Supplementary Note: Residue-level effects of mutations in a minibinder against an alphaproteobacterial lipoprotein

A loop tyrosine, set between a threonine and a glutamine, is the most distinctive feature of the binding site considered here, which lies on a lipoprotein from Alphaproteobacteria. The binder is an 82-residue helical minibinder.

Target sequence: MLGLAVALGCLATARAAEQELDKGKDGDIMFVTPSGNIGCHFIPKGGTSTYQPMTGGPELQCDRVEPAYVAVFLDHKGKAVKTENPGEQGCCSLEQKLEYGDSWSEDPFTCLSAKIGLTCTSSDGHGFFISKSKITVH

Starting binder sequence: QSAFSPDFYEFLNTPEYQLFLRMHPRFRRFMSALHFEAVDRMAENGLSATEETYERVRQEVMEENKDELRELMRKIGLEKFI

Backbone model:
């Protein structure tokens, strides 16, 4: 069963999979990568009822738990900012997953989830890459 | 037995808390989920949509989730509020 079903599926046209993610009641979007090591929060312009970004939004903030906790911020304009925080944060059973191989977009941000890491960019060309081995911002 | 000091509930209403949330994305996401549980509970029970009612229901939701919330708080330096 397994080998034959996979072979038939491989004849489909290759497409970049764009994943739709559920919005919260305030229009924000939360997701994690499949391992749970990287999580993200999209904040729409104007913020949410519980969080008001200093720039007014939209804002994308992602974090990495292992090997050390690091947060990366990306506003609609400007270079991503990396910030190191101590400690490990648990939880997030409630968060949807951006599956490996899939992309997600919510203007002005686009993220691509891959086993090697998460890549996110803003429409102005700035962005970041997060993996267990390195984090780069541009 | 209250799991959280009154100072913590006061902190949640400050601009400093907003800056703190910027620095702690996983905690922010967890607190957002508790917020919407409180709002949903108010709607389901026909409670008035006042700030006083919200603060009371939010405290109830936080107490129901105290074990996970306290663990998160310890990891990010908020143990003084426990």
């Amino acid at each position: 069963m397994l080998g034959l079903a996979v072979a038939l599926g491989c004849l489909a046209t290759a497409r970049a999979a764009e994943q739709e993610l559920d919005k919260g009641k305030d229009g924000d979007i939360m997701f994690v990568t499949p391992s749970g090591n990287i999580g993200c929060h999209f904040i729409p312009k104007g913020g949410t009822s519980t969080y008001q970004p200093m720039t007014g939004g939209p804002e994308l903030q992602c974090d990495r738990v292992e090997p050390a906790y690091v947060a990366v911020f990306l506003d609609h304009k400007g270079k991503a900012v990396k910030t190191e925080n101590p400690g490990e944060q648990g939880c997030c059973s409630l968060e949807q997953k951006l599956e490996y191989g899939d992309s997600w977009s919510e203007d002005p941000f686009t993220c691509l989830s891959a086993k090697i890491g998460l890549t996110c960019t803003s429409s102005d060309g700035h962005g970041f890459f997060i993996s267990k081995s390195k984090i780069t911002v541009h | 037995q209250s799991a959280f000091s009154p100072d913590f509930y006061e902190f949640l209403n400050t601009p400093e808390y907003q800056l703190f949330l910027r620095m702690h994305p996983r905690f922010r996401r967890f607190m957002s989920a508790l917020h919407f549980e409180a709002v949903d509970r108010m709607a389901e029970n026909g409670l008035s949509a006042t700030e006083e009612t919200y603060e009371r229901v939010r405290q109830e939701v936080m107490e129901e989730n105290k074990d996970e919330l306290r663990e998160l708080m310890r990891k990010i330096g908020l143990e003084k509020f426990i």

In the target, this tyrosine is Tyr51. Around it lie acidic residues (Glu59, Asp63, Glu95), a loop carrying Lys25, and a further loop containing Gln89. The starting binder meets this surface mainly through its helices 2 and 3: Leu21 and Arg22 pack on Tyr51, while Arg28 both packs on it and hydrogen-bonds to it. The structures and the effects on binding described here are computed, and should be read as reasonable estimates rather than measured results. Each candidate is compared with the current lead, meaning the best design so far, which at the outset is the starting binder.

1. Introducing H24Y into the binder is predicted to decrease its affinity for the target. His24 sits in the loop between helices 2 and 3, where it hydrogen-bonds to target Gln89. The model does not place Tyr24 reliably, so the fate of that bond is unclear. Tyrosine is also capable of hydrogen bonding, so its larger size may be what suits this spot poorly. The starting binder remains the current lead.

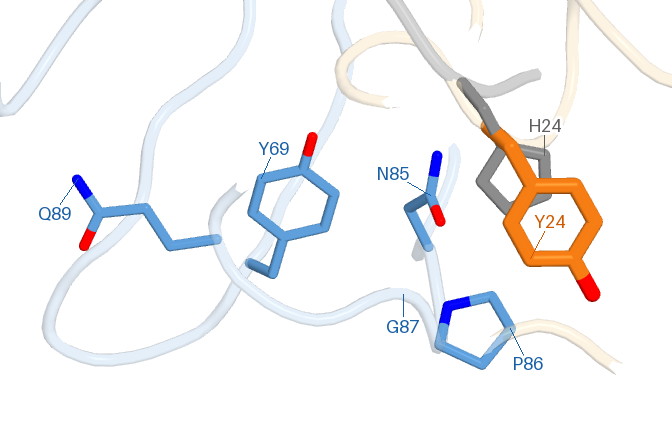
Close-up of H24Y, with the old side chain in gray, the new one in orange and target residues Tyr69, Asn85, Pro86, Gly87 and Gln89 in blue. These views use one predicted model apiece and draw its polar contacts as dashes; some don't hold up in repeat predictions, and the text doesn't count them.

2. Against the current lead, the F27A/K75Y variant is predicted to lose on affinity. Phe27, in helix 3, hydrogen-bonds to target Gln89 through its backbone, and Lys75, in helix 4, packs on the same glutamine. Neither replacement has a dependable modelled position. Alanine removes a large aromatic group and tyrosine removes a positive charge, but the pair does not show which change matters. The lead is unchanged.

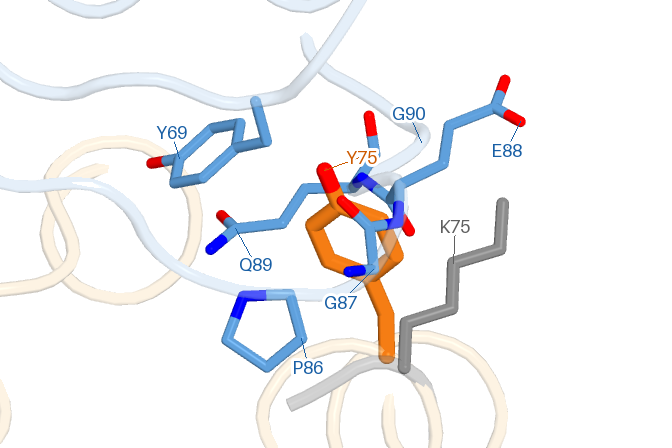
Close-up of K75Y, laid onto the earlier design's pose, with target residues Tyr69, Pro86, Gly87, Glu88, Gln89 and Gly90.

3. The binder bearing F27D is predicted to underperform the current lead. The starting contact is again the backbone hydrogen bond from Phe27 to target Gln89, and the position of Asp27 is uncertain. No target contact is listed for the phenylalanine side chain itself, so the contacts do not directly explain the loss. Replacing a large nonpolar group with a small charged one may disturb the binder's own packing. The lead is unchanged.

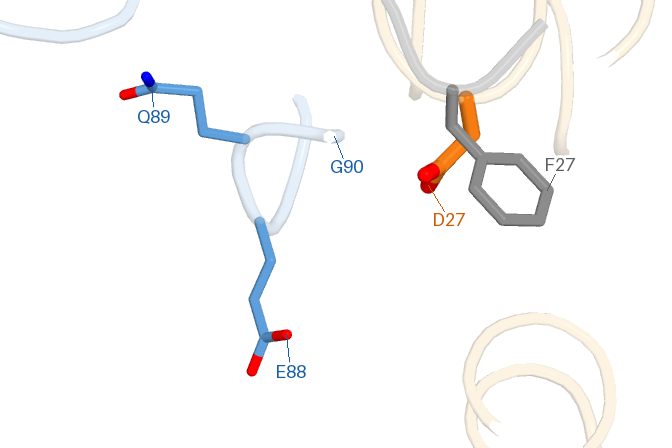
Close-up of F27D, with target residues Glu88, Gln89 and Gly90.

4. Following L21V/K75R, binding to the target is predicted to be reduced. Leu21, in helix 2, packs on target Tyr51, and Lys75 packs on target Gln89. Neither new side chain is modelled with confidence. Valine is smaller than leucine and may cover less of the tyrosine, whereas arginine keeps the positive charge of lysine. Because the mutations arrive together, neither can be assigned the loss. The lead is unchanged.

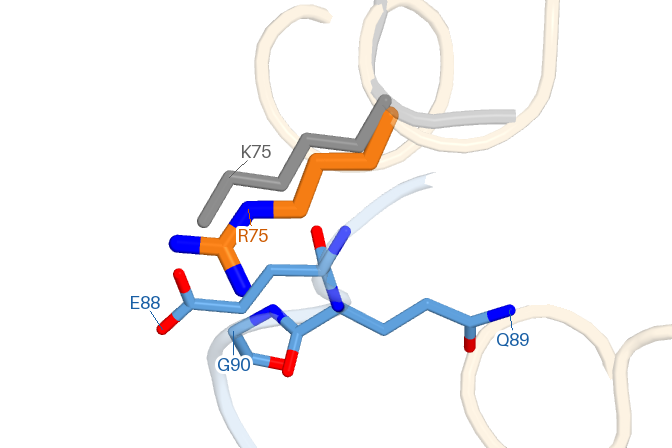
Close-up of K75R, laid onto the earlier design's pose, with target residues Glu88, Gln89 and Gly90.

5. Introducing P25M into the binder is predicted to decrease its affinity for the target. Pro25 lies at the start of helix 3 and packs on target Gln61, Asp63 and Ala71. Met25 cannot be located confidently, so it is unclear which of these contacts survive. Methionine is nonpolar too, but it is longer and more flexible, and may fill this compact patch less well. The lead is unchanged.

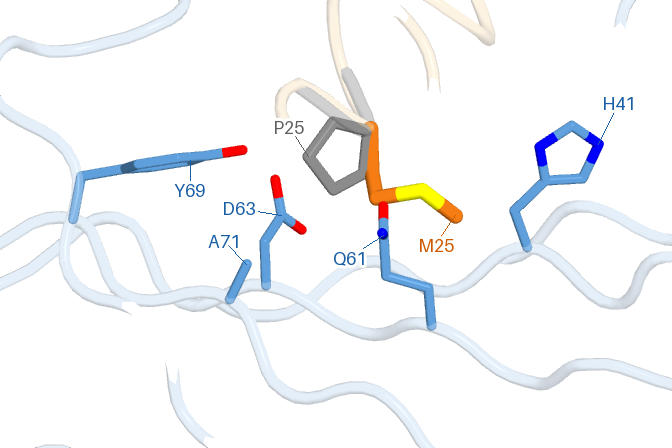
Close-up of P25M, laid onto the earlier design's pose, with target residues His41, Gln61, Asp63, Tyr69 and Ala71.

6. Against the current lead, the R28Y variant is predicted to lose on affinity. Arg28, in helix 3, hydrogen-bonds to target His41, Tyr51 and Gln61, packs on His41 and Tyr51, and forms a salt bridge with Glu59. The model offers no trustworthy placement for Tyr28. Tyrosine could still stack or hydrogen-bond, but it has no positive charge to pair with Glu59, which probably contributes to the loss. The lead is unchanged.

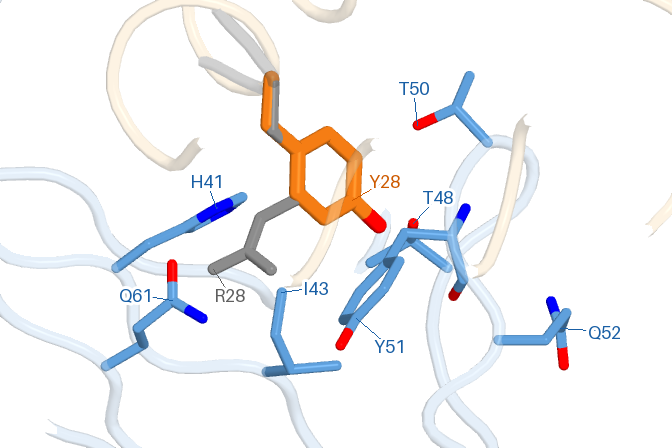
Close-up of R28Y, laid onto the earlier design's pose, with target residues His41, Ile43, Thr48, Thr50, Tyr51, Gln52 and Gln61.

7. The binder bearing Q18E is predicted to underperform the current lead. Gln18, in helix 2, uses its side chain to hydrogen-bond to the target backbone at Thr50 and Gln52, on either side of Tyr51. The modelled position of Glu18 is unreliable. Glutamate is almost the same size as glutamine but swaps a neutral amide for a negative charge, which seems less suited to these backbone contacts. The lead is unchanged.

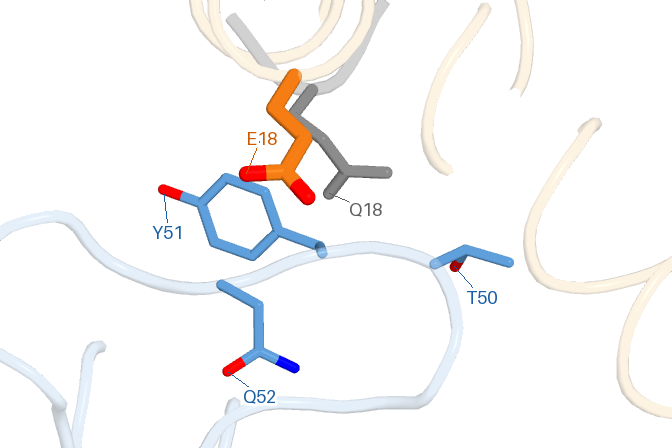
Close-up of Q18E, with target residues Thr50, Tyr51 and Gln52.

8. Following Q18Y/L21W, binding to the target is predicted to be reduced. The mutations replace the glutamine that bonds to the backbone of target Thr50 and Gln52, and the leucine that packs on Tyr51. Neither aromatic replacement settles into a confident position. Two bulky rings may be hard to fit against this loop, although the effects of the two positions cannot be separated. The lead is unchanged.

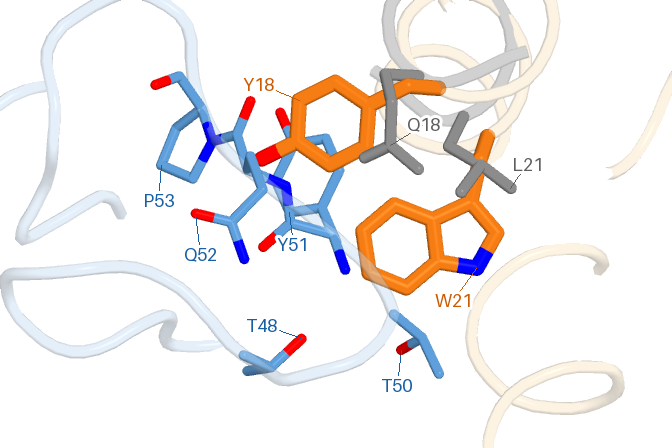
Close-up of Q18Y/L21W, laid onto the earlier design's pose, with target residues Thr48, Thr50, Tyr51, Gln52 and Pro53.

9. Introducing H35Y into the binder is predicted to decrease its affinity for the target. His35, in helix 3, hydrogen-bonds to target Ser49 and packs on Thr50. Where Tyr35 sits is not clear from the model. Both side chains are aromatic and can hydrogen-bond, so the larger size of tyrosine may be the difficulty beside these small residues. The lead is unchanged.

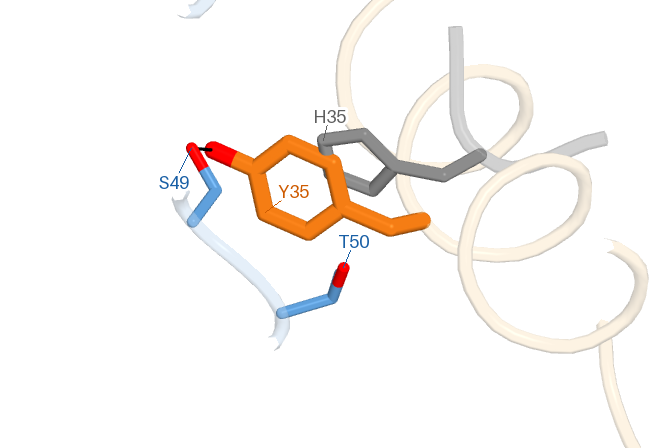
Close-up of H35Y, with target residues Ser49 and Thr50.

10. Against the current lead, the M23A variant is predicted to win on affinity, by a large margin. Met23, in helix 2, makes a backbone hydrogen bond to target Asn85, and no contact is listed for its side chain. Ala23 keeps no steady contact with the target, while Arg29 of the binder gains a hydrogen bond to target Gln61. Removing a bulky side chain may relieve a poor fit, but the contacts do not account for so large a gain. M23A is carried forward.

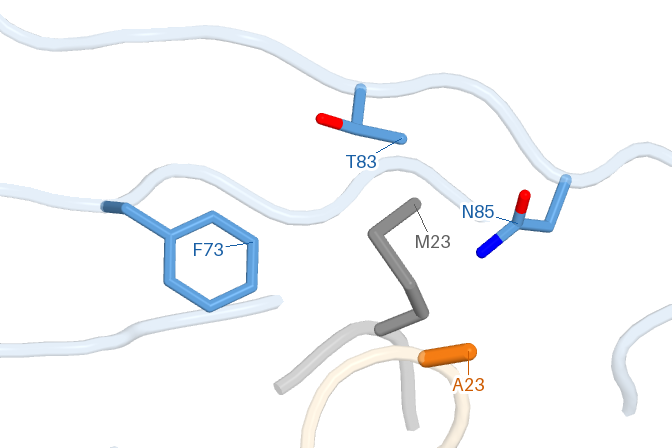
Close-up of M23A, with target residues Phe73, Thr83 and Asn85.

11. The binder bearing S32H is predicted to underperform the current lead by a wide margin. In the lead, Ser32 of helix 3 hydrogen-bonds to target Asp28 and packs on Met30. His32 has no well-defined modelled position. Histidine is much larger than serine, and the space between the two surfaces may be too tight for it. The lead still carries M23A alone.

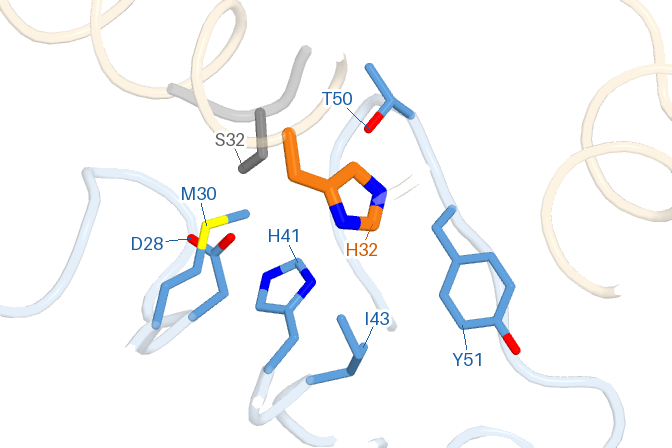
Close-up of S32H in the M23A background, with target residues Asp28, Met30, His41, Ile43, Thr50 and Tyr51.

12. Following F36D, binding to the target is predicted to be greatly enhanced. Phe36, in helix 3, packs on target Gly24 and Lys25. Asp36 retains both contacts and adds a side-chain hydrogen bond to the backbone of Lys25. Nearby, Asp40 of the binder gains packing and a salt bridge with Lys25. A negative charge probably suits this basic residue better than an aromatic ring does, even though Asp36 also lies close to the like-charged Asp28 of the target. F36D joins M23A in the lead.

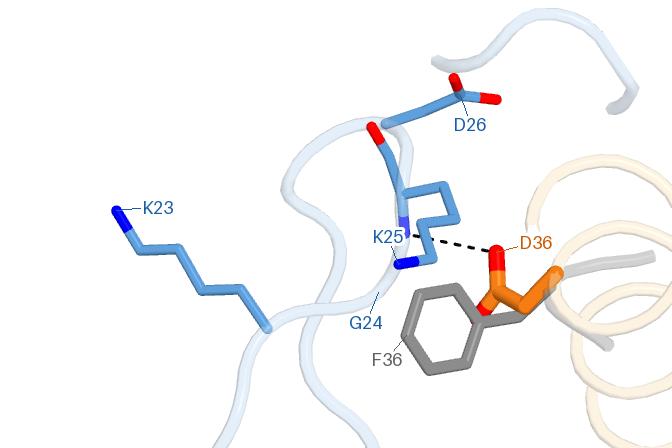
Close-up of F36D, with target residues Lys23, Gly24, Lys25 and Asp26.

13. Introducing S32H into the binder, now alongside M23A and F36D, is predicted to decrease its affinity for the target sharply. Here His32 is placed: it hydrogen-bonds to target Asp28 and Thr50 and packs on Asp28, His41 and Thr48, whereas Ser32 bonds to Asp28 and packs on Met30. Meanwhile, Asp36 loses its contacts with Gly24 and Lys25. The larger side chain makes more contacts of its own but may push its neighbors out of place. The lead is unchanged.

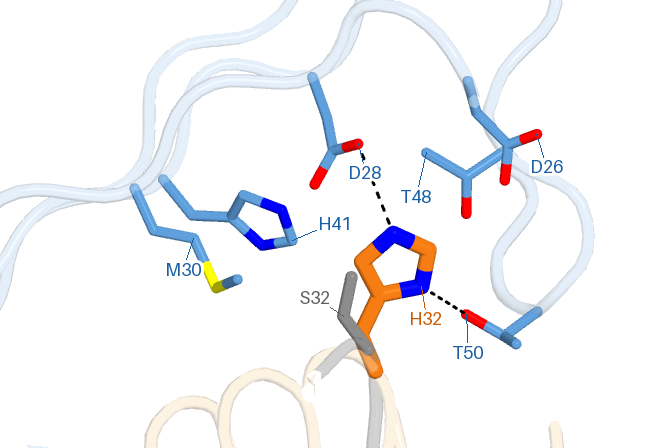
Close-up of S32H in the M23A/F36D background, with target residues Asp26, Asp28, Met30, His41, Thr48 and Thr50.

14. Against the current lead, the R26E variant is predicted to lose heavily on affinity. Arg26, in helix 3, packs on target Asp63, Val65 and Cys91 and forms a salt bridge with Asp63. The model gives Glu26 no dependable position. The mutation reverses the charge facing an acidic residue, so attraction is probably replaced by repulsion. The lead is unchanged.

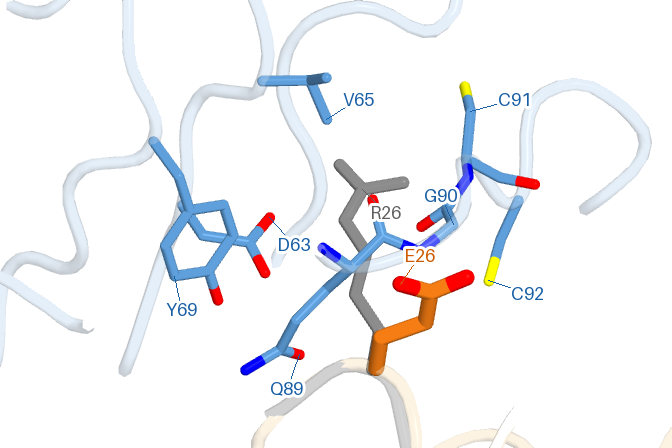
Close-up of R26E, laid onto the earlier design's pose, with target residues Asp63, Val65, Tyr69, Gln89, Gly90, Cys91 and Cys92.

15. The binder bearing H24Y/A33K is predicted to outperform the current lead. His24 packs on target Gln89, whereas Tyr24 only grazes Glu88. In helix 3, Ala33 makes slight contact with target Met30, whereas Lys33 packs on both Met30 and Glu95. Lysine's length and positive charge plausibly suit this partly acidic patch. H24Y alone is unfavorable in the starting binder, but A33K is not tested alone, so the credit stays with the pair. Both mutations are carried forward.

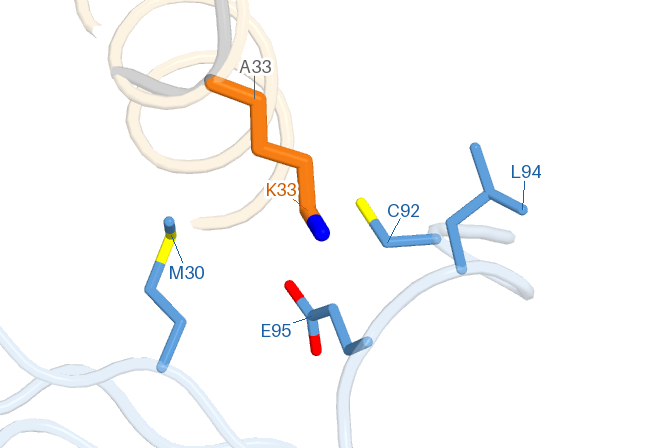
Close-up of A33K, with target residues Met30, Cys92, Leu94 and Glu95.

16. Following L19E/E37Q, binding to the target is predicted to be essentially unaltered. Neither Leu19 in helix 2 nor Glu37 in helix 3 has a steady target contact in the lead, and neither do their replacements, which is consistent with a small effect. Elsewhere, Pro25 gains packing on target Glu88, while Arg22 loses its salt bridge with Glu59 and its packing on Phe73. The pair is not carried forward.

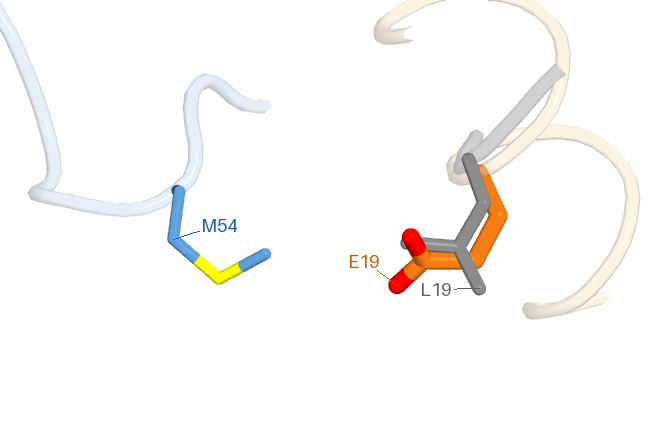
Close-up of L19E, with target residue Met54.

The final lead therefore carries H24Y, M23A, A33K and F36D, and is predicted to bind far better than the starting binder.

Final binder sequence: QSAFSPDFYEFLNTPEYQLFLRAYPRFRRFMSKLHDEAVDRMAENGLSATEETYERVRQEVMEENKDELRELMRKIGLEKFI

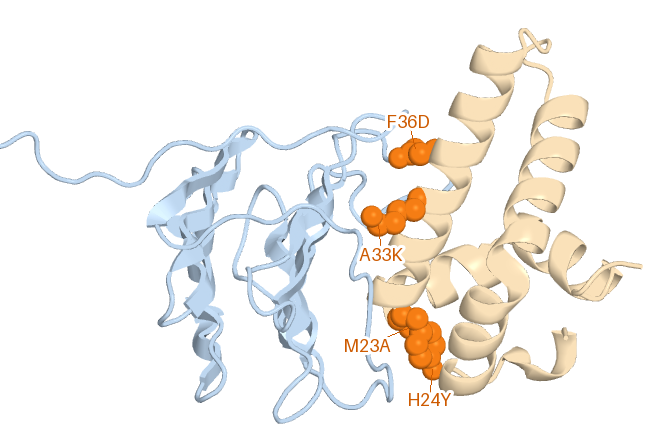
The whole final complex, with the target in pale blue, the binder in pale orange and the side chains that differ from the start shown as orange spheres.

Taken together, the predictions favor a binder that presents positive charge to the acidic part of this target. Arg22 pairs with Glu59, Arg26 with Asp63, and Arg29 with Asp63 and Glu95. Arg28 contacts His41, Tyr51 and Gln61. Of these four, only positions 26 and 28 are tested: reversing the charge at 26 is strongly unfavorable, and an uncharged tyrosine at 28 is also worse. A lysine at 33 looks useful near Glu95, though it is seen only together with H24Y.

Around Lys25 the preference reverses, and acidic side chains at 36 and 40 are favored, with the caution that target Asp28 lies close by. Position 32 calls for a small polar residue, since histidine is strongly unfavorable in both backgrounds tried.

Along the Tyr51 loop, the predictions favor a neutral amide at 18 and histidine at 35. Leucine at 21 packs on Tyr51, but its replacements are tried only in combination, so its own importance remains open. Proline is preferred to methionine at 25, and phenylalanine to aspartate at 27. At 23, alanine is strongly favored over methionine for reasons the contacts leave unclear. What to avoid, above all, is negative charge facing Asp63 and added bulk at position 32.